The target is a DUF1706 domain-containing protein from Paenibacillus. Its site combines helices bearing histidines and hydrophobic side chains with loops that offer aromatic rings and exposed backbone. The binder is a nanobody (VHH).

Target sequence: MAIAGTWSIQDIISHIMGWDKSLTKTLIQIINDEQVSFQEQPDVQAFNDASVAFGRNMKPHELLNEAIAQRKQMIRKLKMVSELAFVRPFPNSPYTMENFLQQMFVLHDRHHKEQIMKALRAIR

Starting nanobody: QVQLQESGGGLVQAGGSLRLSCAASERDYDIPSMGWFRQAPGREREFLAQILLVIGRTYYAESVKDRTTISRDNAKNTVYLEMNNLNADDTGIYFCAAARHPDPFDLDDIDYWGQGTQVTVSS

Predicted starting complex, target first:
């Protein structure tokens, strides 16, 4: 059942997992003191479509387990980032790693949590 | 509170190009994305393009993807829309939009709108 445009709850979980994988790649670059890249493909529609399609090939409980495992991996990498790395501006940018994580982790999760909770209340 | 101001509208010849600007009154670190909608006379607002401000990733409406470019200049708190090969169907009011989430825009989840700028395409 679609709850966000054409996406079901399972599609949202798969979408979040795709972004967690991307964020984990960025965190690894920072931990390794590498130049940060935010993904080679600028077309977010293709990225989101691939992330959703990946989850549609999985059983729901397998997808949930994989999403949890990916989130745990991201949190482990996040704990390895130094406090100074959070406040350092990206090259030629007014934005810091803290701003990036606030936008792409905290606000993103909150947005989708609200979508899922709204759908669950509607079932009751 | 952020305010969005569009500029660059006006009369454009068919087959020509437009370049619109949207300046945000301040940098709001809880606004990850800005973008553009348009409204033709008698129609609903239609999504055109969106950009994530920190990482520069973009979303485009399929109907305009081949002739449209969104970009940003974070130093100026400004987002730009370029659209080429204009025709009469591109006539309308172009709105800047901003949202407090990084996902693809939906009309229901836009937090801030600009006043709009008129674009008129003539033959």
């Amino acid at each position: 059942m679609a709850i966000a445009g054409t996406w079901s709850i399972q599609d949202i979980i798969s979408h979040i997992m795709g972004w967690d994988k991307s964020l984990t790649k960025t965190l690894i670059q920072i931990i390794n003191d590498e130049q940060v890249s935010f993904q080679e493909q600028p077309d977010v529609q293709a990225f989101n479509d691939a992330s959703v399609a990946f989850g549609r090939n999985m059983k729901p409980h397998e997808l949930l387990n994989e999403a949890i495992a990916q989130r745990k991996q991201m949190i482990r990498k996040l704990k390895m980032v130094s406090e100074l790395a959070f406040v350092r501006p990206f090259p030629n940018s007014p934005y810091t790693m803290e701003n990036f994580l606030q936008q792409m982790f905290v606000l993103h999760d909150r947005h989708h949590k609200e979508q899922i909770m709204k759908a669950l209340r509607a079932i009751r | 509170q952020v305010q969005l101001q569009e500029s660059g509208g006006g009369l454009v010849q068919a087959g020509g190009s437009l370049r619109l600007s949207c300046a945000a009154s301040e940098r709001d670190y809880d606004i990850p994305s800005m973008g553009w909608f348009r409204q033709a006379p008698g129609r609903e607002r239609e999504f055109l393009a969106q950009i994530l401000l920190v990482i520069g990733r973009t979303y485009y409406a399929e109907s305009v993807k081949d002739r449209t470019t969104i970009s940003r200049d974070n130093a100026k708190n400004t987002v730009y829309l370029e659209m080429n090969n204009l025709n009469a169907d591109d006539t309308g009011i172009y709105f800047c939009a901003a949202a407090r989430h990084p996902d693809p825009f939906d009309l229901d989840d836009i937090d801030y709108w600009g006043q709009g700028t008129q674009v008129t395409v003539s033959s």

Every structure and every effect on binding described here is computed, not measured. Numbering is sequential along each chain, and all replacements are in the binder. Each variant is built on, and compared with, the incumbent, meaning the best design so far.

At the start, the binder's CDR1 loop lies against target Tyr95 and Gln103. CDR2 meets target Trp19, Phe38 and Phe100 and runs beside target Pro42 and Val44, while CDR3 reaches the target's histidines.

## Variant 1: position 57

What does reversing a CDR2 charge with p.Arg57Glu do?

Result: The variant scores level with the starting design, which remains the incumbent. Binder Arg57 rests against target Trp19, Gln39 and Val44 and hydrogen-bonds to target Ser22 and the Phe38 backbone. Glutamate keeps only the Val44 contact, and binder Ile55 also leaves target Trp19. The arginine's many contacts apparently add little in this setting.

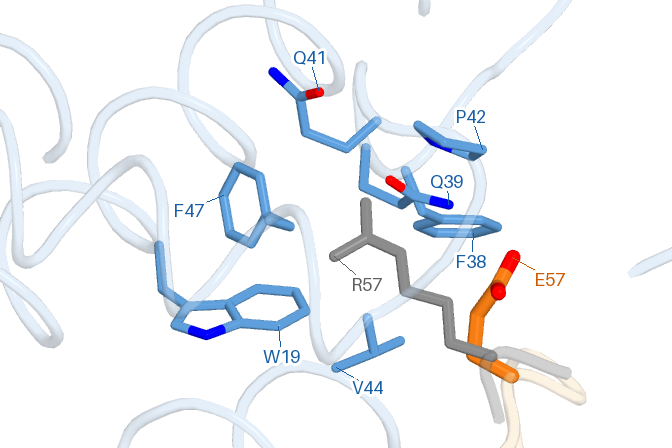
The p.Arg57Glu replacement, with the old side chain gray, the new one orange, and target residues including Trp19, Phe38 and Val44 blue. Each close-up shows one of several predicted models, with close polar atoms joined by dashes; the text follows the consensus of the predictions, so the two can differ.

## Variant 2: position 57

How does p.Arg57Lys, which keeps the positive charge, compare?

Result: It roughly ties with the incumbent in silico and is not kept. Lysine hydrogen-bonds to the backbone of target Phe38 and Gln41 and touches target Val44. With either charge tolerated, charge at this position seems unimportant in the starting design.

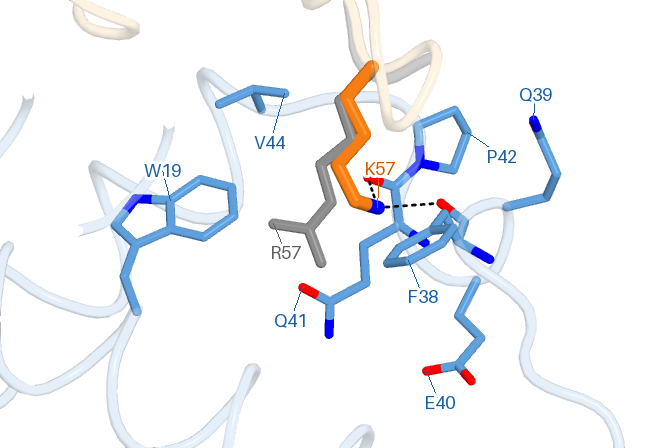
The p.Arg57Lys replacement beside target Phe38, Gln41 and Val44.

## Variant 3: position 103

What follows when p.Asp103Trp puts a large aromatic group in CDR3?

Result: The variant scores far below the incumbent. Binder Asp103 hydrogen-bonds to target His15, His108 and His112, whereas the tryptophan variant cannot be placed reliably. A small carboxylate probably suits this histidine cluster in a way that a bulky indole, unable to accept those bonds, does not.

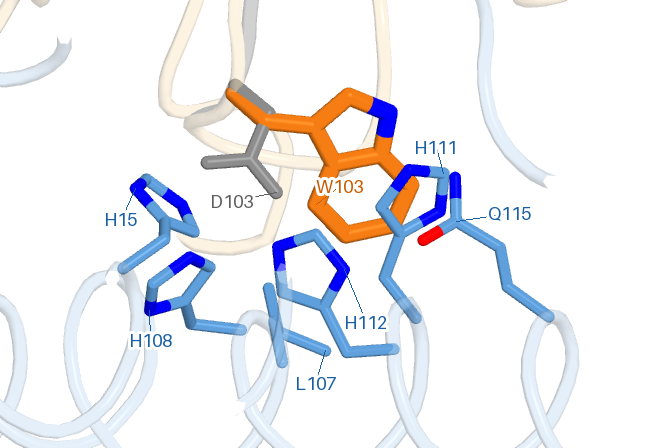
The p.Asp103Trp variant overlaid on the earlier design's pose, with target His15, His108 and His112.

## Variant 4: position 58

How does an aromatic ring in CDR2, from p.Thr58Tyr, fare?

Result: It outperforms the incumbent by a wide margin in silico and takes its place. Binder Thr58 hydrogen-bonds to the backbone of target Pro42 and pairs its own backbone with that of target Val44. Tyrosine pairs backbone to backbone with both and lies against target Pro42 and Asp43. Nearby, binder Tyr59 gains a hydrogen bond to target Asn48, and binder Arg57 shifts from target Trp19 and Val44 to Pro42. Aromatic rings sit well against proline, so this one may hold the two backbones in register.

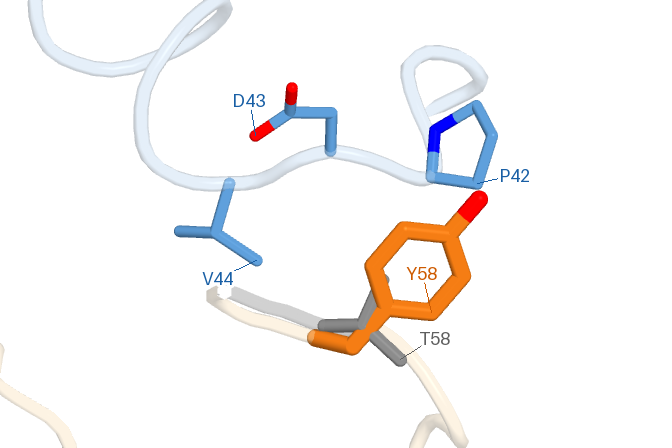
The p.Thr58Tyr replacement beside target Pro42, Asp43 and Val44.

## Variant 5: position 57

With binder Tyr58 in place, what does p.Arg57Glu do?

Result: This time it scores below the incumbent. Arginine here hydrogen-bonds to the backbone of target Gln39, while glutamate only leans on target Gln39, Glu40 and Val44. Binder Tyr58 also loses its backbone bond to target Pro42. A previously neutral replacement may now be costly because it disturbs the new pairing.

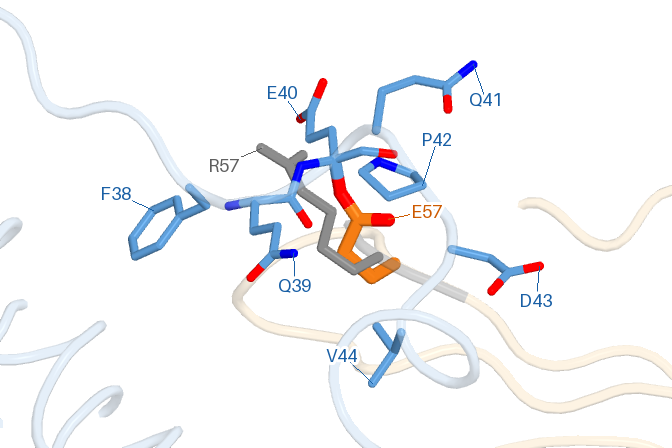
The p.Arg57Glu replacement beside target Gln39, Glu40, Pro42 and Val44.

## Variant 6: position 53

What is the effect of p.Leu53Glu, which makes a hydrophobic CDR2 residue acidic?

Result: The variant underperforms badly in silico. Both side chains contact target Tyr95, but binder Arg27 comes away from target Pro94 and Tyr95, and binder Ile55 from target Trp19. A carboxylate is probably a poorer neighbor for the aromatic ring than leucine is.

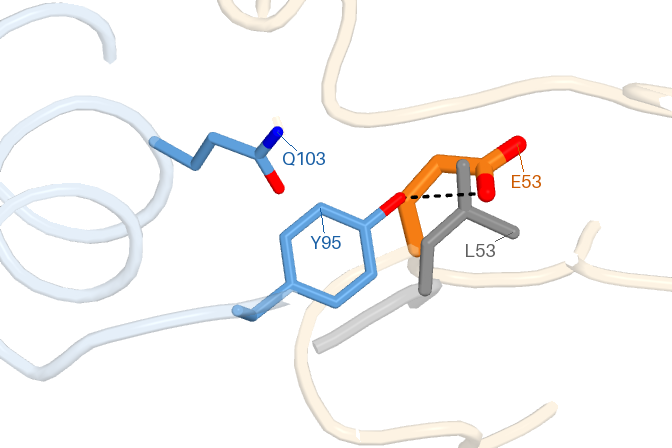
The p.Leu53Glu replacement with target Tyr95 and Gln103.

## Variant 7: positions 31, 55 and 101

How does p.Ile31Leu + p.Ile55Val + p.His101Ser, one replacement in each CDR, compare?

Result: It scores far below the incumbent. Binder residue 31 only grazes target Gln103 in either form. Valine at 55 keeps target Phe38 and Phe100 but no longer reaches target Trp19 and Met104, and serine at 101 all but loses target His111. The shorter side chains plausibly leave gaps, though no single replacement can be blamed.

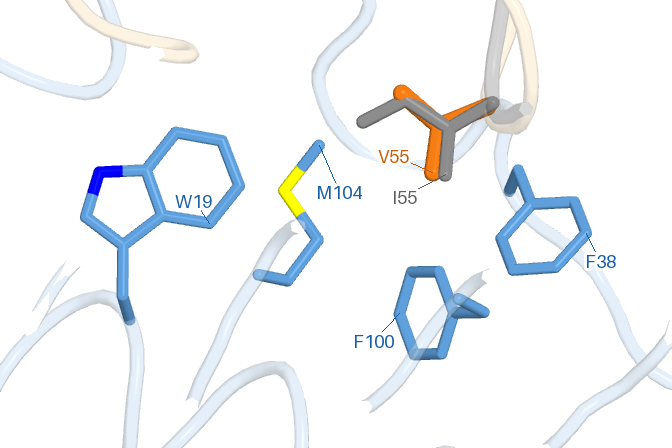
The p.Ile55Val replacement among target Trp19, Phe38, Phe100 and Met104.

## Variant 8: position 58

What happens when p.Tyr58Pro constrains the CDR2 backbone?

Result: The variant underperforms the incumbent in silico. Tyrosine's backbone bonds to target Pro42 and Val44 give way to glancing contact. Proline has neither an amide hydrogen to donate nor an aromatic ring, which likely explains the loss.

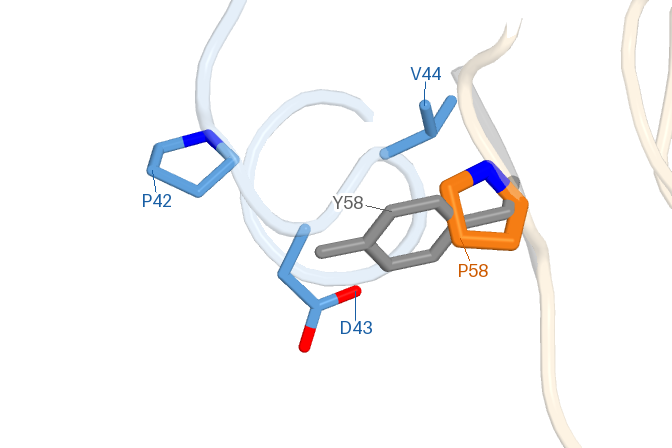
The p.Tyr58Pro replacement beside target Pro42, Asp43 and Val44.

## Variant 9: position 57

How does a short, neutral amide, introduced by p.Arg57Asn, perform?

Result: It scores above the incumbent and is carried forward. Like arginine, asparagine touches target Pro42 and hydrogen-bonds to the backbone of target Gln39, and it adds a bond to the backbone of target Gln41. Elsewhere, binder Asp30 gains target Leu107, while binder Tyr59 loses its bond to target Asn48. Lysine also reached Gln41 in the starting design without benefit, so the gain may depend on bonding through a compact, less flexible side chain.

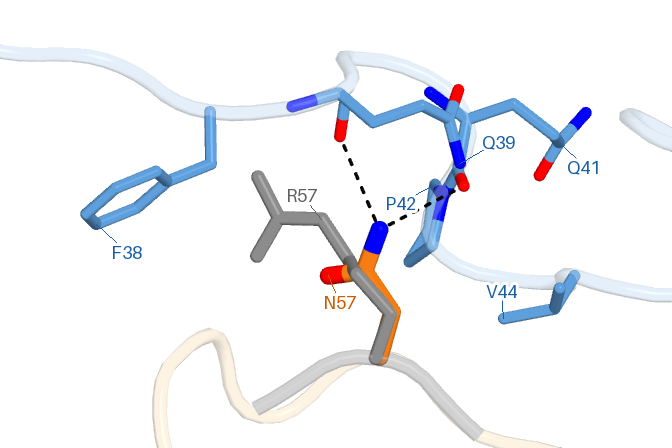
The p.Arg57Asn replacement beside target Gln39, Gln41 and Pro42.

## Variant 10: position 53

What does a positive charge from p.Leu53Arg bring?

Result: This variant scores below the incumbent. Arginine hardly reaches target Tyr95, where leucine rests, and binder Val54 loses target Phe90. Since both charges fare worse than leucine, the position appears to prefer a nonpolar side chain.

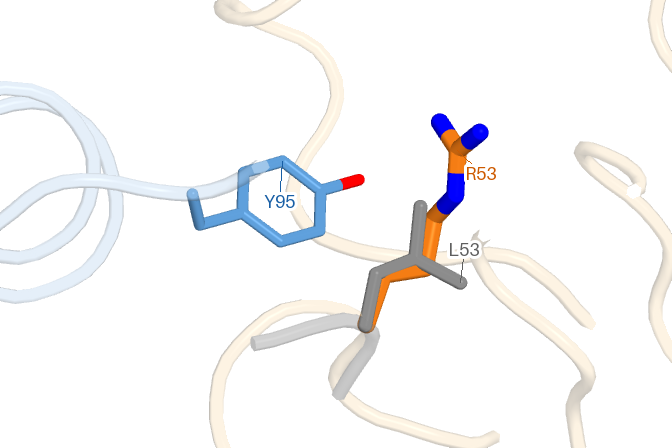
The p.Leu53Arg replacement with target Tyr95.

## Variant 11: positions 32, 54 and 109

What comes of p.Pro32Ala + p.Val54Met + p.Asp109Trp?

Result: The combination outperforms the incumbent in silico and replaces it. Alanine at 32 keeps proline's contact with target Gln103, to which the backbone of binder Ile31 now hydrogen-bonds. Methionine at 54 retains target Phe90, Tyr95 and Phe100 and adds Phe38. Tryptophan at 109 extends beyond target His111 to Glu114, Gln115 and Lys118. Binder Leu52 also settles against target Trp19 and Val44. Fuller coverage of the aromatic patch and the helix may both help, but the credit cannot be divided.

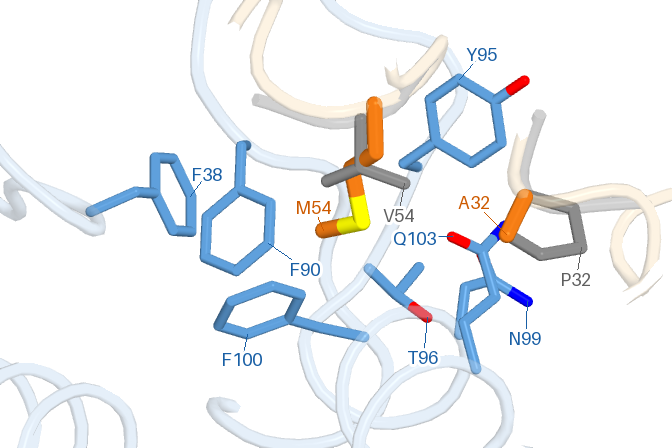
The p.Val54Met and p.Pro32Ala replacements with target Phe38, Phe90, Tyr95, Phe100 and Gln103.

## Variant 12: position 52

How does enlarging a CDR2 side chain with p.Leu52Trp turn out?

Result: The variant scores far below the incumbent. Leucine touches target Trp19 and Val44, but tryptophan finds no consistent contact. Binder Ile55 loses target Trp19, and binder Met54 moves off target Phe38 and Phe90. The indole is probably too large for this space and unsettles the loop.

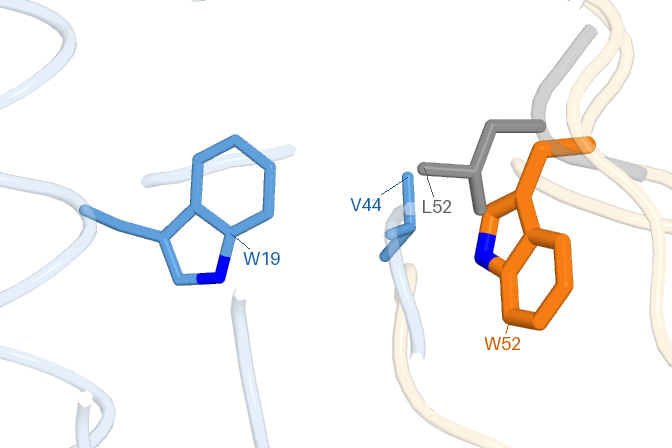
The p.Leu52Trp replacement with target Trp19 and Val44.

## Variant 13: positions 58, 101 and 108

What is the outcome of p.Tyr58Arg + p.His101Asn + p.Asp108Phe?

Result: In silico, it underperforms by a large margin. In the incumbent, binder Tyr58 pairs with the target backbone, binder His101 rests on target His111, and binder Asp108 forms a salt bridge with target Lys118. The variant has no dependable predicted placement, so its contacts and each replacement's share of the loss are unknown.

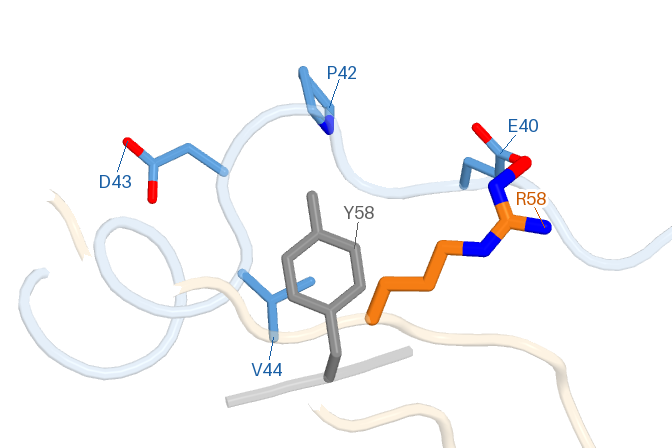
The p.Tyr58Arg replacement with target Glu40, Pro42, Asp43 and Val44.

## Variant 14: position 58

How does p.Tyr58Asn, exchanging the ring for an amide, fare?

Result: It scores far below the incumbent. Asparagine merely brushes target Val44, without tyrosine's backbone pairing or its contact with target Pro42 and Asp43. Binder Asn57 also loses its bond to target Gln39. Unlike proline, asparagine has a backbone amide hydrogen, which suggests that the pairing depends on the side chain too.

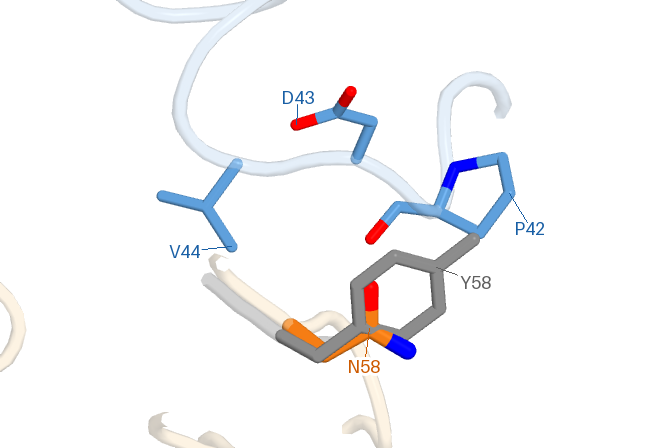
The p.Tyr58Asn replacement beside target Pro42, Asp43 and Val44.

## Variant 15: position 59

What does p.Tyr59Met do at the neighboring CDR2 position?

Result: The variant underperforms the incumbent in silico. Methionine preserves contact with target Val44 and Gln45 but lacks the hydrogen bond to target Asn48, which tyrosine again makes in this incumbent. That missing polar contact is the likely cost.

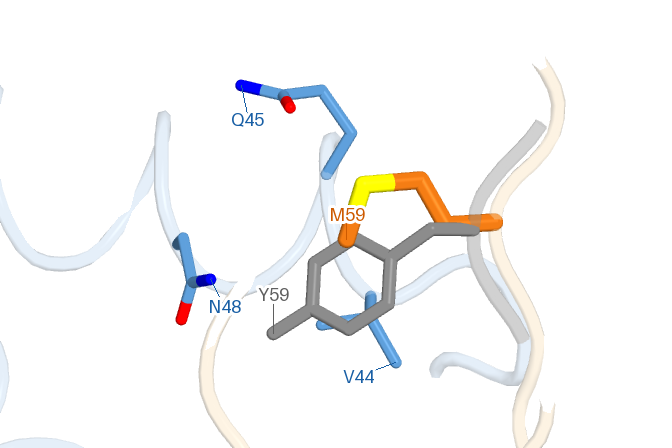
The p.Tyr59Met replacement beside target Val44, Gln45 and Asn48.

## Variant 16: position 104

What follows from p.Pro104His in CDR3?

Result: It scores about the same as the incumbent, which stays. Proline only skims target Gln45 and Asn48, and histidine only Gln45, as expected of a peripheral position. Binder Met54 loses target Phe38 and Phe90 here too, so that shift alone is a weak explanation for other variants' losses.

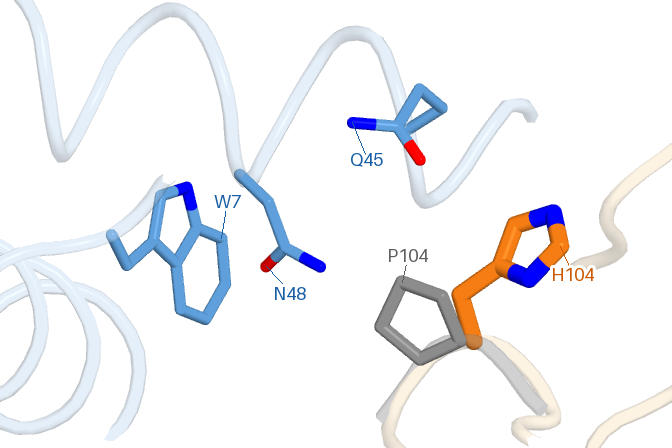
The p.Pro104His replacement with target Trp7, Gln45 and Asn48.

## Variant 17: position 57

How does the nonpolar side chain of p.Asn57Ile compare?

Result: The variant scores far below the incumbent. Isoleucine lies against target Gln39, Pro42 and Val44 but cannot reproduce asparagine's hydrogen bonds to the target backbone. Binder Leu52 also loses target Val44. As with glutamate in the Tyr58 background, packing seems a poor substitute for a hydrogen-bond donor.

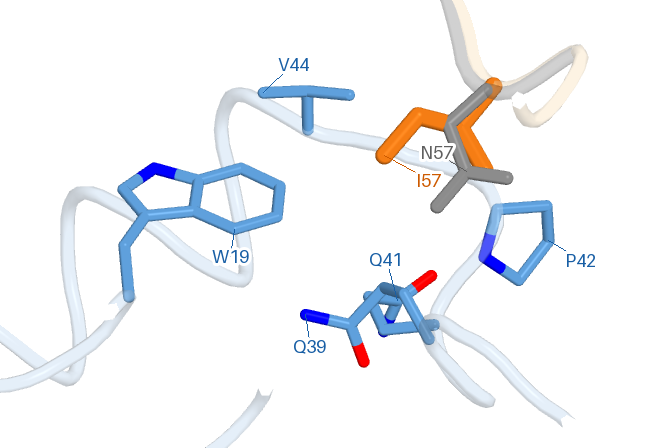
The p.Asn57Ile replacement beside target Gln39, Gln41, Pro42 and Val44.

## Variant 18: positions 31, 58 and 108

What does p.Ile31Val + p.Tyr58Met + p.Asp108Pro produce?

Result: It heavily underperforms the incumbent in silico. Valine at 31 keeps the backbone bond to target Gln103. Methionine at 58 makes only faint contact with target Pro42 and Val44, and proline at 108 gives up the salt bridge to target Lys118. The drop fits the other replacements of binder Tyr58, although this combination does not isolate a cause.

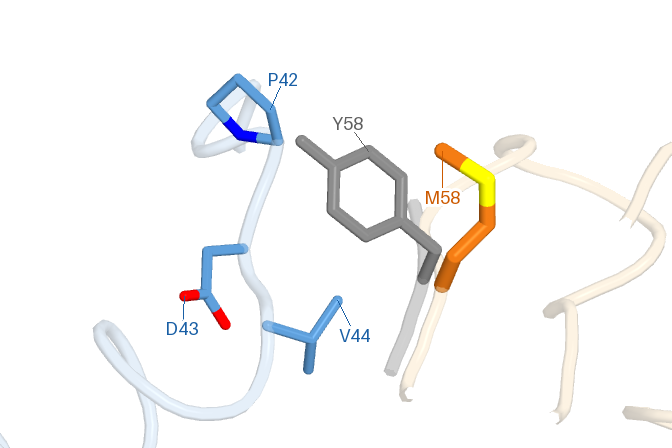
The p.Tyr58Met replacement beside target Pro42, Asp43 and Val44.

## The final design

The overall best is variant 11, which carries p.Pro32Ala + p.Val54Met + p.Arg57Asn + p.Thr58Tyr + p.Asp109Trp. It scores far above the starting nanobody, and its interface is predicted with confidence.

Final sequence: QVQLQESGGGLVQAGGSLRLSCAASERDYDIASMGWFRQAPGREREFLAQILLMIGNYYYAESVKDRTTISRDNAKNTVYLEMNNLNADDTGIYFCAAARHPDPFDLDWIDYWGQGTQVTVSS

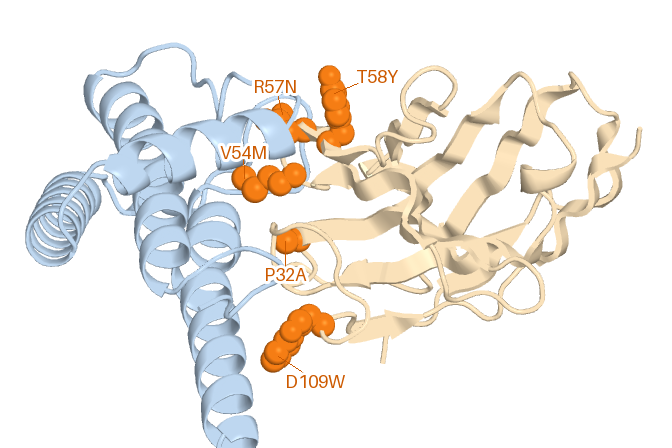
The whole final complex, with the target pale blue, the binder pale orange, and side chains that differ from the start as orange spheres.

## What the target wants

The predictions favor a CDR2 that pairs with the target backbone from Gln39 to Val44. Tyrosine at binder position 58 is the clearest preference, ahead of threonine, proline and asparagine. Alongside it, they favor a compact hydrogen-bond donor, asparagine, at 57, and a tyrosine at 59 that can reach target Asn48.

Around the target's aromatic patch, the favored binder residues are nonpolar and moderately sized: Leu52, Leu53, Met54 and Ile55. In CDR3, they are Asp103 for the target's histidine cluster, His101 against target His111, Asp108 opposite target Lys118, and Trp109 along the helix. The evidence for binder positions 54, 55, 101, 108 and 109 comes only from combined replacements and is less certain.

The predictions argue against tryptophan at binder positions 52 and 103, either charge at 53, losing the tyrosine at 58 or 59, and, once Tyr58 is present, a side chain at 57 that cannot donate a hydrogen bond.